Researcher: What is the target, and where does the starting design sit on it?

Modeller: The target is an antitoxin Xre/MbcA/ParS-like toxin-binding domain-containing protein, and the binder is a nanobody. Both chains are numbered sequentially from the first residue shown.

Target sequence: MTRPDPISTSPLAKQAFDIIQHLDKLVGPAEAQMWMLRGNELLGGDNPVAAIKDRRLPDVRKAVRAVAMEKGLFAEPFLPPSQRK
Starting design: QVQLVESGGGLVQAGGSLRLSCVVSGSISGRFTAGWYRQAPGKQRELVAAINSASKTGYVDSVKGRFTISKDNAKKTVYLQMNSLKPEDTADYFCNLLNFGSGNFGVWGQGTQVTVSS

Backbone model:
Amino acid sequence: MTRPDPISTSPLAKQAFDIIQHLDKLVGPAEAQMWMLRGNELLGGDNPVAAIKDRRLPDVRKAVRAVAMEKGLFAEPFLPPSQRK
Amino acid sequence: QVQLVESGGGLVQAGGSLRLSCVVSGSISGRFTAGWYRQAPGKQRELVAAINSASKTGYVDSVKGRFTISKDNAKKTVYLQMNSLKPEDTADYFCNLLNFGSGNFGVWGQGTQVTVSS
């Protein structure tokens, strides 16, 4: 059993990297970049980077799941599409 | 600490070209994502182009085919080649780095002005 490679950064930086990589696969580099820096109504109008710096990671993960639902997983029978415009 | 310095802006006639550079100082890993943004007077800052850690690129529709984002890992520099410039491209251009390697993410440069005259 091997330890995961340590990242020399804080836990926030690691989680931000994971989120950006996930978004990149879902929406591509341009949309992922915009999403991380654009105001998000699921975050009370804050952008995800600011929310992460405020240690609001659970809220950010929830917002990322909403993106995933809209792009490929909204057809899942258990989770309706987001109602925001 | 990671710092970004943009350069290469200036005054250019419509149809012309400019190459913007964003030099990254400090320790970074190859696992960063960068983007070029622009902000015209009275407008919100908006994405122009992005390049991810695997060097895949993306562009907004208004610049596709005219602008090319690239990076040079040895020089720690991100570029934006802007061809066929239009007056509507006039803006301050900013580089943003989403870097996980130092605990700094969402890092912005100071910007470089691009003015395109007819």

The structures here are computed, and every change in binding is a model's forecast, not a laboratory observation. In the starting model, the nanobody covers a largely hydrophobic, helical face of the target. Binder F105, in CDR3, reaches deepest into nonpolar company, against target L12, A13, A16, V49 and I52, and also lies along K53. Nearby, binder F100 meets target A13 and F17, while L98 meets I20, Q33 and M36. From CDR1, binder R31 lies against target F17 and T33 against Q33. In CDR2, A50 touches target P29 and Q33, and N52 touches D24 and P29. Framework residues Y37, L47 and W108 complete the contact around target A30, Q33, M34 and L37.

Researcher: Begin in CDR3. What does the S102→G mutant do?

Modeller: It is predicted to leave binding about unchanged, so the starting design stays the best design so far. Binder S102 has no lasting contact with the target, and neither does G102. Removing a small side chain that touches nothing probably costs little.

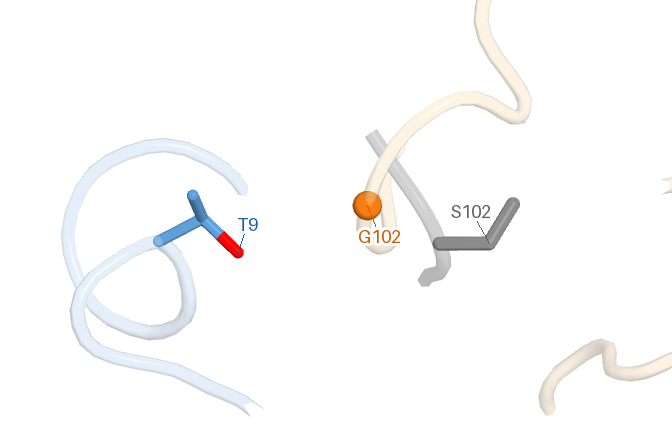
Close-up of S102→G, with the old side chain gray, the new one orange and target residue T9 blue. Here and below, any dashes link polar atoms that lie close in one sampled model; only those that persist from model to model count as bonds in the text.

Researcher: In CDR2, N52→Y and Y59→F are made together. How does that mutant fare?

Modeller: Binding is predicted to diminish greatly, and the pair is dropped. Binder N52 starts against target D24 and P29, while Y59 only grazes A30. With both substitutions, the model finds no placement it trusts, so there are no new contacts to interpret. Y52 is much bulkier than asparagine and may not fit, but the pair doesn't show which substitution does the harm.

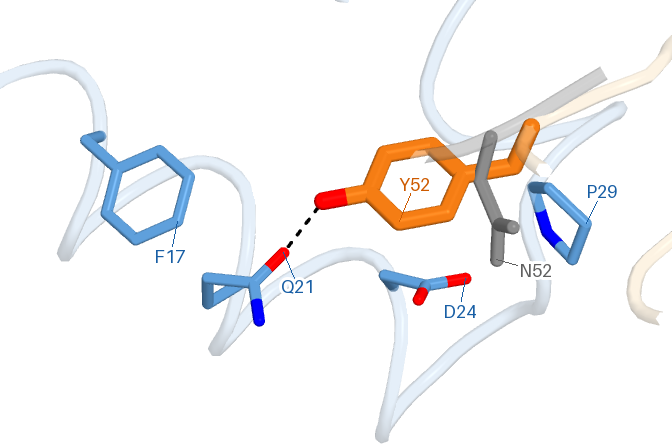
Close-up of N52→Y with target residues F17, Q21, D24 and P29.

Researcher: What about A50→I, also in CDR2?

Modeller: This mutant is predicted to diminish binding greatly, so A50 stays. That alanine sits directly against target P29 and Q33. I50 is larger, and the model can't place the mutant reliably. Crowding is a reasonable inference, since only size changes much here.

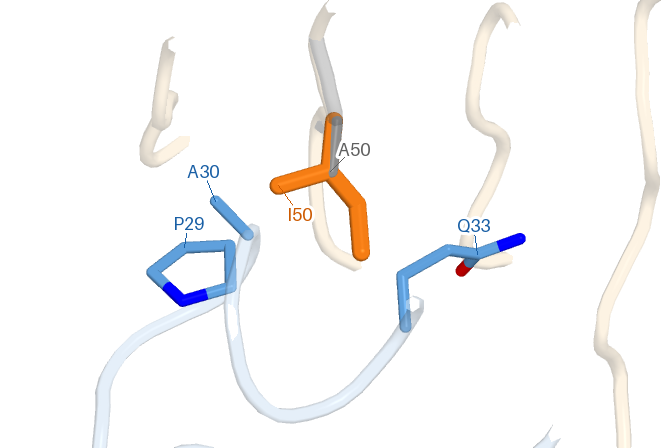
Close-up of A50→I, laid onto the earlier design's pose, with target residues P29, A30 and Q33.

Researcher: T33 in CDR1 touches target Q33. What does T33→K do?

Modeller: It, too, is predicted to diminish binding greatly, and is set aside. The threonine's contact with target Q33 gives way to a lysine for which no dependable position emerges. The contacts therefore don't say why this longer, positively charged side chain fails.

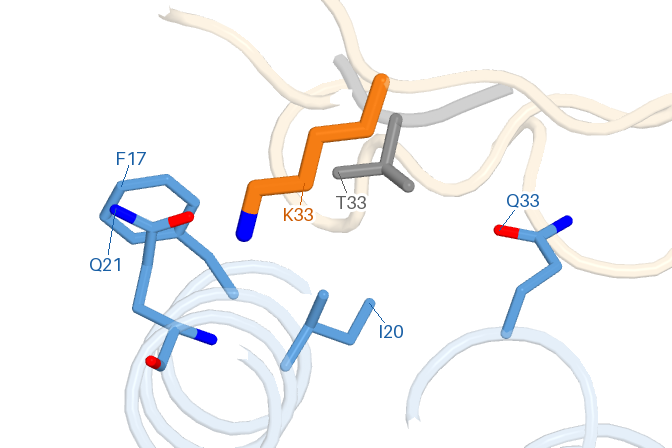
Close-up of T33→K, laid onto the earlier design's pose, with target residues F17, I20, Q21 and Q33.

Researcher: Next, the same position takes arginine, T33→R, alongside N104→Q in CDR3.

Modeller: This mutant is predicted to boost binding plainly and becomes the best design so far. Binder R33 forms a salt bridge with target D24, hydrogen-bonds to the backbone of P29 and to Q33, and lies against I20. Position 104 has no steady target contact before or after. Arginine's ability to make several polar contacts at once probably helps, though the two substitutions aren't separated. Elsewhere, binder L98 gains target L37 and F100 gains M36, while R31 loses F17.

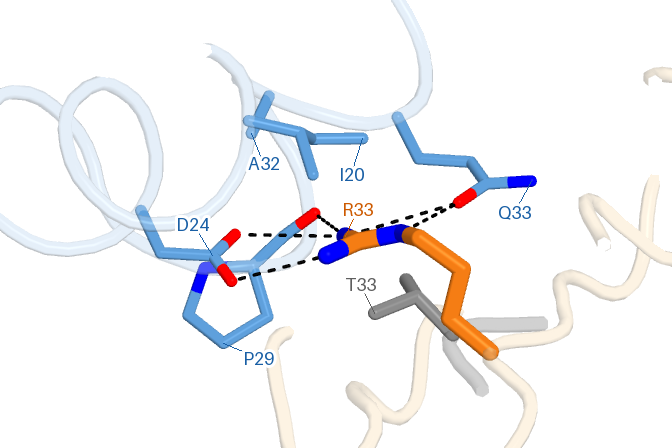
Close-up of T33→R with target residues I20, D24, P29, A32 and Q33.

Researcher: With R33 and Q104 in place, what happens when I28→V and G35→K are added in CDR1?

Modeller: Binding is predicted to diminish greatly, so neither is kept. I28 has no steady contact with the target, and G35 only brushes target Q33. The mutant has no reliable modelled placement. Putting a long, charged side chain where there was only glycine may be the problem, but the pair leaves that unproven.

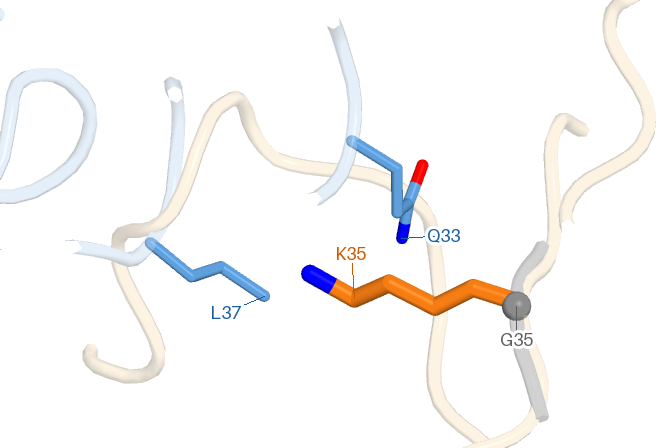
Close-up of G35→K, laid onto the earlier design's pose, with target residues Q33 and L37.

Researcher: Two CDR3 hydrophobics change next: L98→V and F100→Y.

Modeller: The pair is predicted to diminish binding, and the best design so far stands. Binder L98 had been against target Q33, M36 and L37; the shorter V98 holds none of them steadily. Y100 keeps I20 and picks up F17, but loses A16 and M36. Lost nonpolar contact is a likely reason, though blame can't be divided between the two.

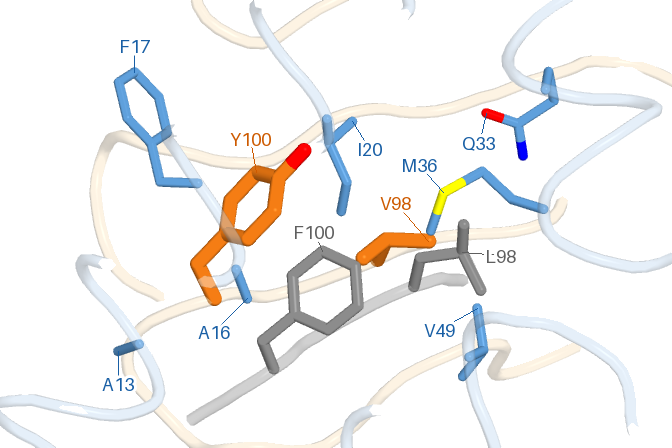
Close-up of F100→Y and L98→V with target residues A13, A16, F17, I20, Q33, M36 and V49.

Researcher: Does R33 matter? One mutant returns it to threonine, R33→T, together with F32→P.

Modeller: Binding is predicted to diminish, so R33 remains. T33 merely skims target I20 and Q33, and the salt bridge to D24 and both hydrogen bonds disappear. Position 32 has no steady target contact either way. Losing those polar links plausibly hurts, but proline could also disturb the loop, so the result isn't R33's alone.

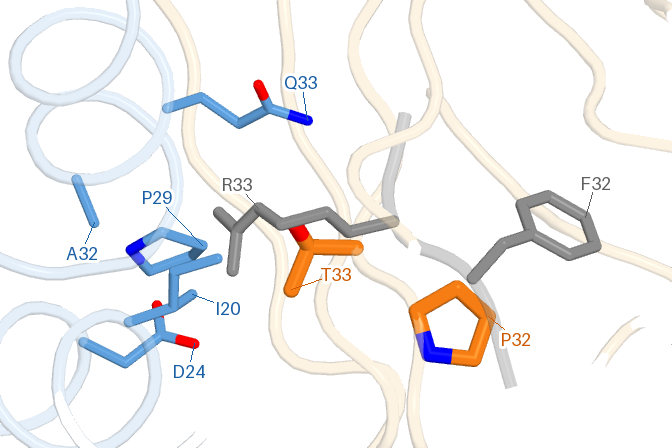
Close-up of R33→T and F32→P with target residues I20, D24, P29, A32 and Q33.

Researcher: And if the positive charge is kept, with R33→K, plus A34→I?

Modeller: That mutant is predicted to diminish binding greatly and isn't carried forward. R33's network is gone, A34 had only grazed target Q33, and no trustworthy placement replaces them. As with T33→K, a positive charge at position 33 isn't enough by itself, although A34→I may share the blame here.

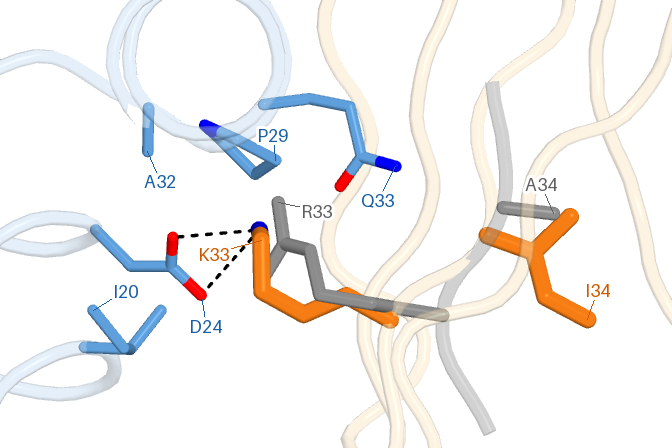
Close-up of R33→K and A34→I with target residues I20, D24, P29, A32 and Q33.

Researcher: What does G103→D do in CDR3?

Modeller: Predicted binding stays about level, so G103 is retained. The glycine lightly touches target K53, whereas D103 lightly touches S10. One marginal contact replaces another, which fits the small effect.

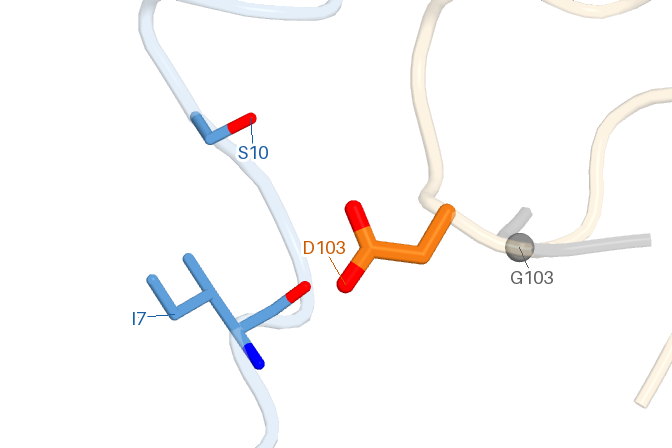
Close-up of G103→D with target residues I7 and S10.

Researcher: And Y59→L, in CDR2?

Modeller: No real change is predicted, and Y59 stays. Tyrosine and leucine both just graze target A30, so this position seems to contribute little directly.

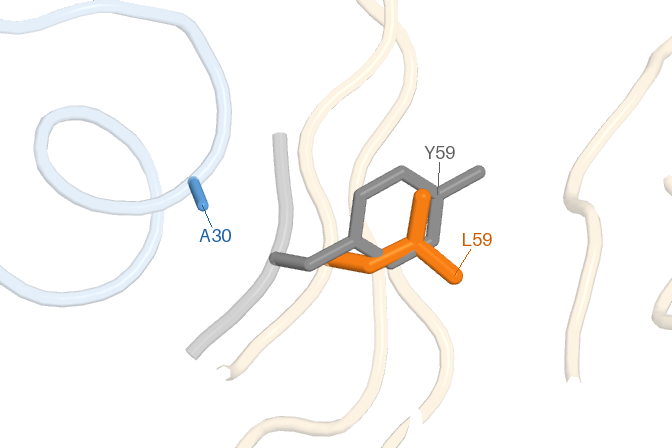
Close-up of Y59→L with target residue A30.

Researcher: F100→V and F105→M alter two CDR3 aromatics at once. What follows?

Modeller: The pair is predicted to be roughly neutral for binding, so both phenylalanines stay. V100 loses F100's contacts with target A16, I20 and M36. M105 keeps V49 and I52, gains A16, and forms a backbone hydrogen bond to K53, while L98 gains I20. R33, however, loses its hydrogen bond to the P29 backbone. These gains and losses may offset each other.

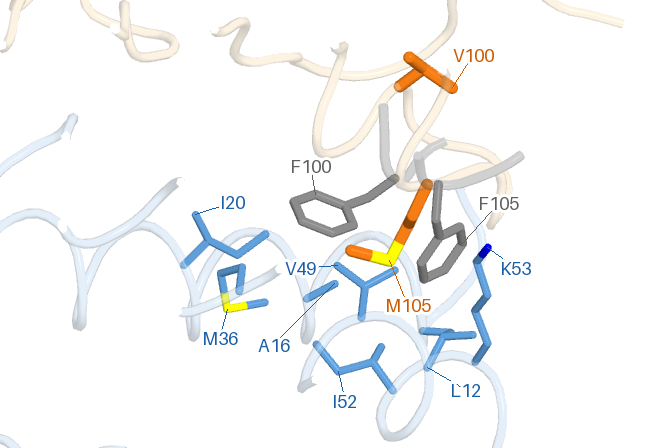
Close-up of F105→M and F100→V with target residues L12, A16, I20, M36, V49, I52 and K53.

Researcher: At the edge of CDR2, how does K56→V do?

Modeller: It is predicted to diminish binding, and K56 is kept. V56 actually sits more firmly against target P29 than the lysine did, but L98 loses target L37. The local contact improves, so the contacts don't clearly explain the drop.

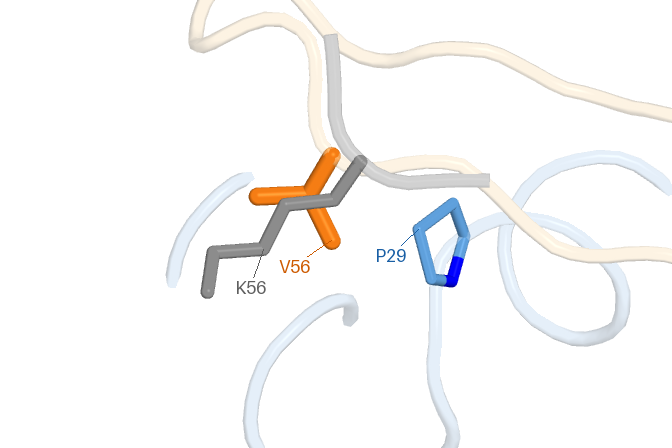
Close-up of K56→V with target residue P29.

Researcher: Position 50 again, this time with a polar side chain: A50→Q.

Modeller: Binding is predicted to diminish greatly, so alanine stays. Its contacts with target P29 and Q33 aren't replaced by any the model can place with confidence. Isoleucine and glutamine differ in polarity but are both larger than alanine, so limited space is the simplest inference.

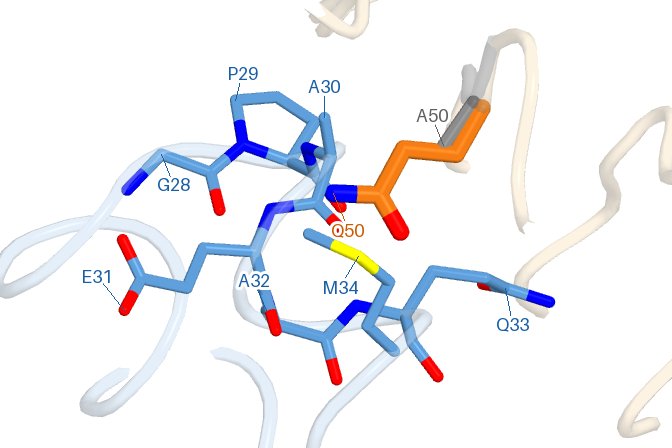
Close-up of A50→Q, laid onto the earlier design's pose, with target residues G28, P29, A30, E31, A32, Q33 and M34.

Researcher: What happens with G101→F, at the tip of CDR3?

Modeller: It is predicted to boost binding by a large margin and becomes the best design so far. G101 only skims target I7 and A13; F101 lies against A13, K14 and F17. Binder R31 and S53 also reach F17, and R33 reaches M36. In exchange, L98 gives up Q33 and L37, and F100 gives up M36. The likely gain is a large aromatic surface on a nonpolar patch that glycine left uncovered.

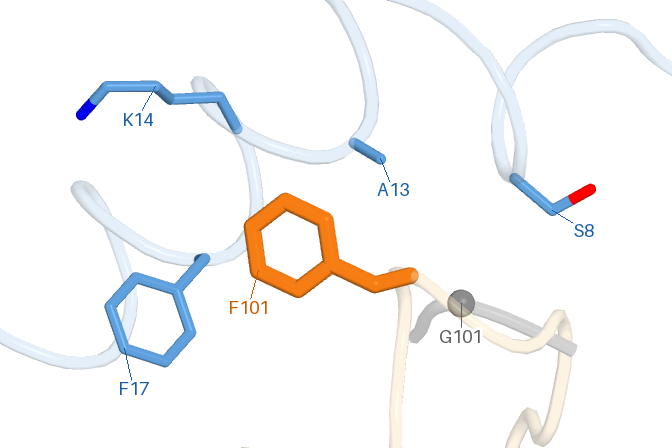
Close-up of G101→F with target residues S8, A13, K14 and F17.

Researcher: With F101 present, what does G103→D do?

Modeller: Now it is predicted to diminish binding greatly, and G103 stays. D103 grazes target S10 and K53. F101 gains I7, F105 gains L12, and Q104 gains a backbone hydrogen bond to K53, but R33 loses M36, L98 loses V49 and F100 loses I52. The contacts don't account for so large a drop. The same substitution was neutral before F101, so its effect depends on the surrounding loop.

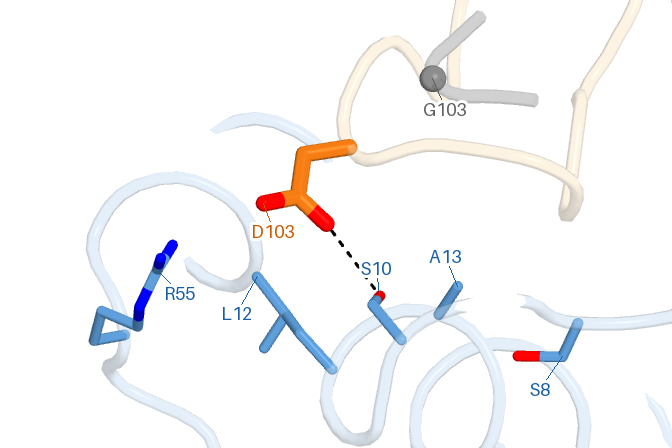
Close-up of G103→D with target residues S8, S10, L12, A13 and R55.

Researcher: Which design ends up on top?

Modeller: The one carrying T33→R, N104→Q and G101→F. It is predicted to bind far better than the start, with moderate confidence in its modelled interface.

Final design: QVQLVESGGGLVQAGGSLRLSCVVSGSISGRFRAGWYRQAPGKQRELVAAINSASKTGYVDSVKGRFTISKDNAKKTVYLQMNSLKPEDTADYFCNLLNFFSGQFGVWGQGTQVTVSS

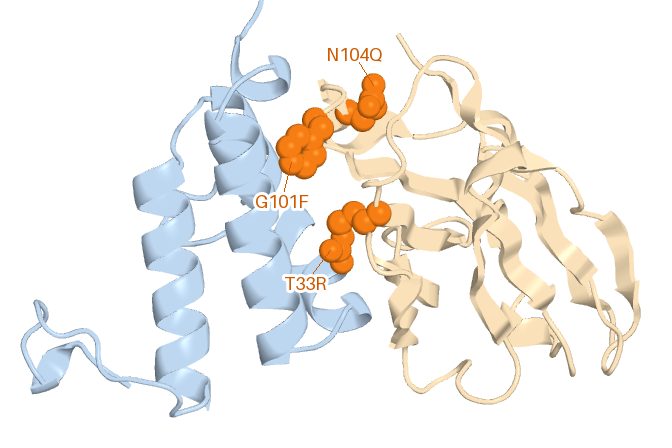
The whole final complex, with the target pale blue, the binder pale orange and the side chains that differ from the start shown as orange spheres.

Researcher: So what does this target want from a binder?

Modeller: The predictions favor a greasy CDR3 surface beside a compact, polar anchor. At position 101, a large aromatic suits target A13, K14 and F17; this is the clearest lesson, because G101→F was tested alone. Positions 98, 100 and 105 supply further nonpolar contact. Shortening 98 while making 100 a tyrosine is unfavorable, yet valine at 100 with methionine at 105 is tolerated, so aromatics aren't strictly required there.

At position 33, arginine is favored for reaching target D24, P29 and Q33 together, while lysine does poorly both times. Arginine's credit stays provisional, since it arrived with N104→Q and was removed alongside F32→P.

Position 50 should stay small. N52 is worth keeping beside D24 and P29, though its replacement was tested only in a pair. The predictions also favor keeping K56, and leaving G103 alone once F101 is present. Avoid bulk at position 50, and be wary of lysine at 35, where the evidence is again from a pair. Position 59 looks more forgiving, at least toward leucine.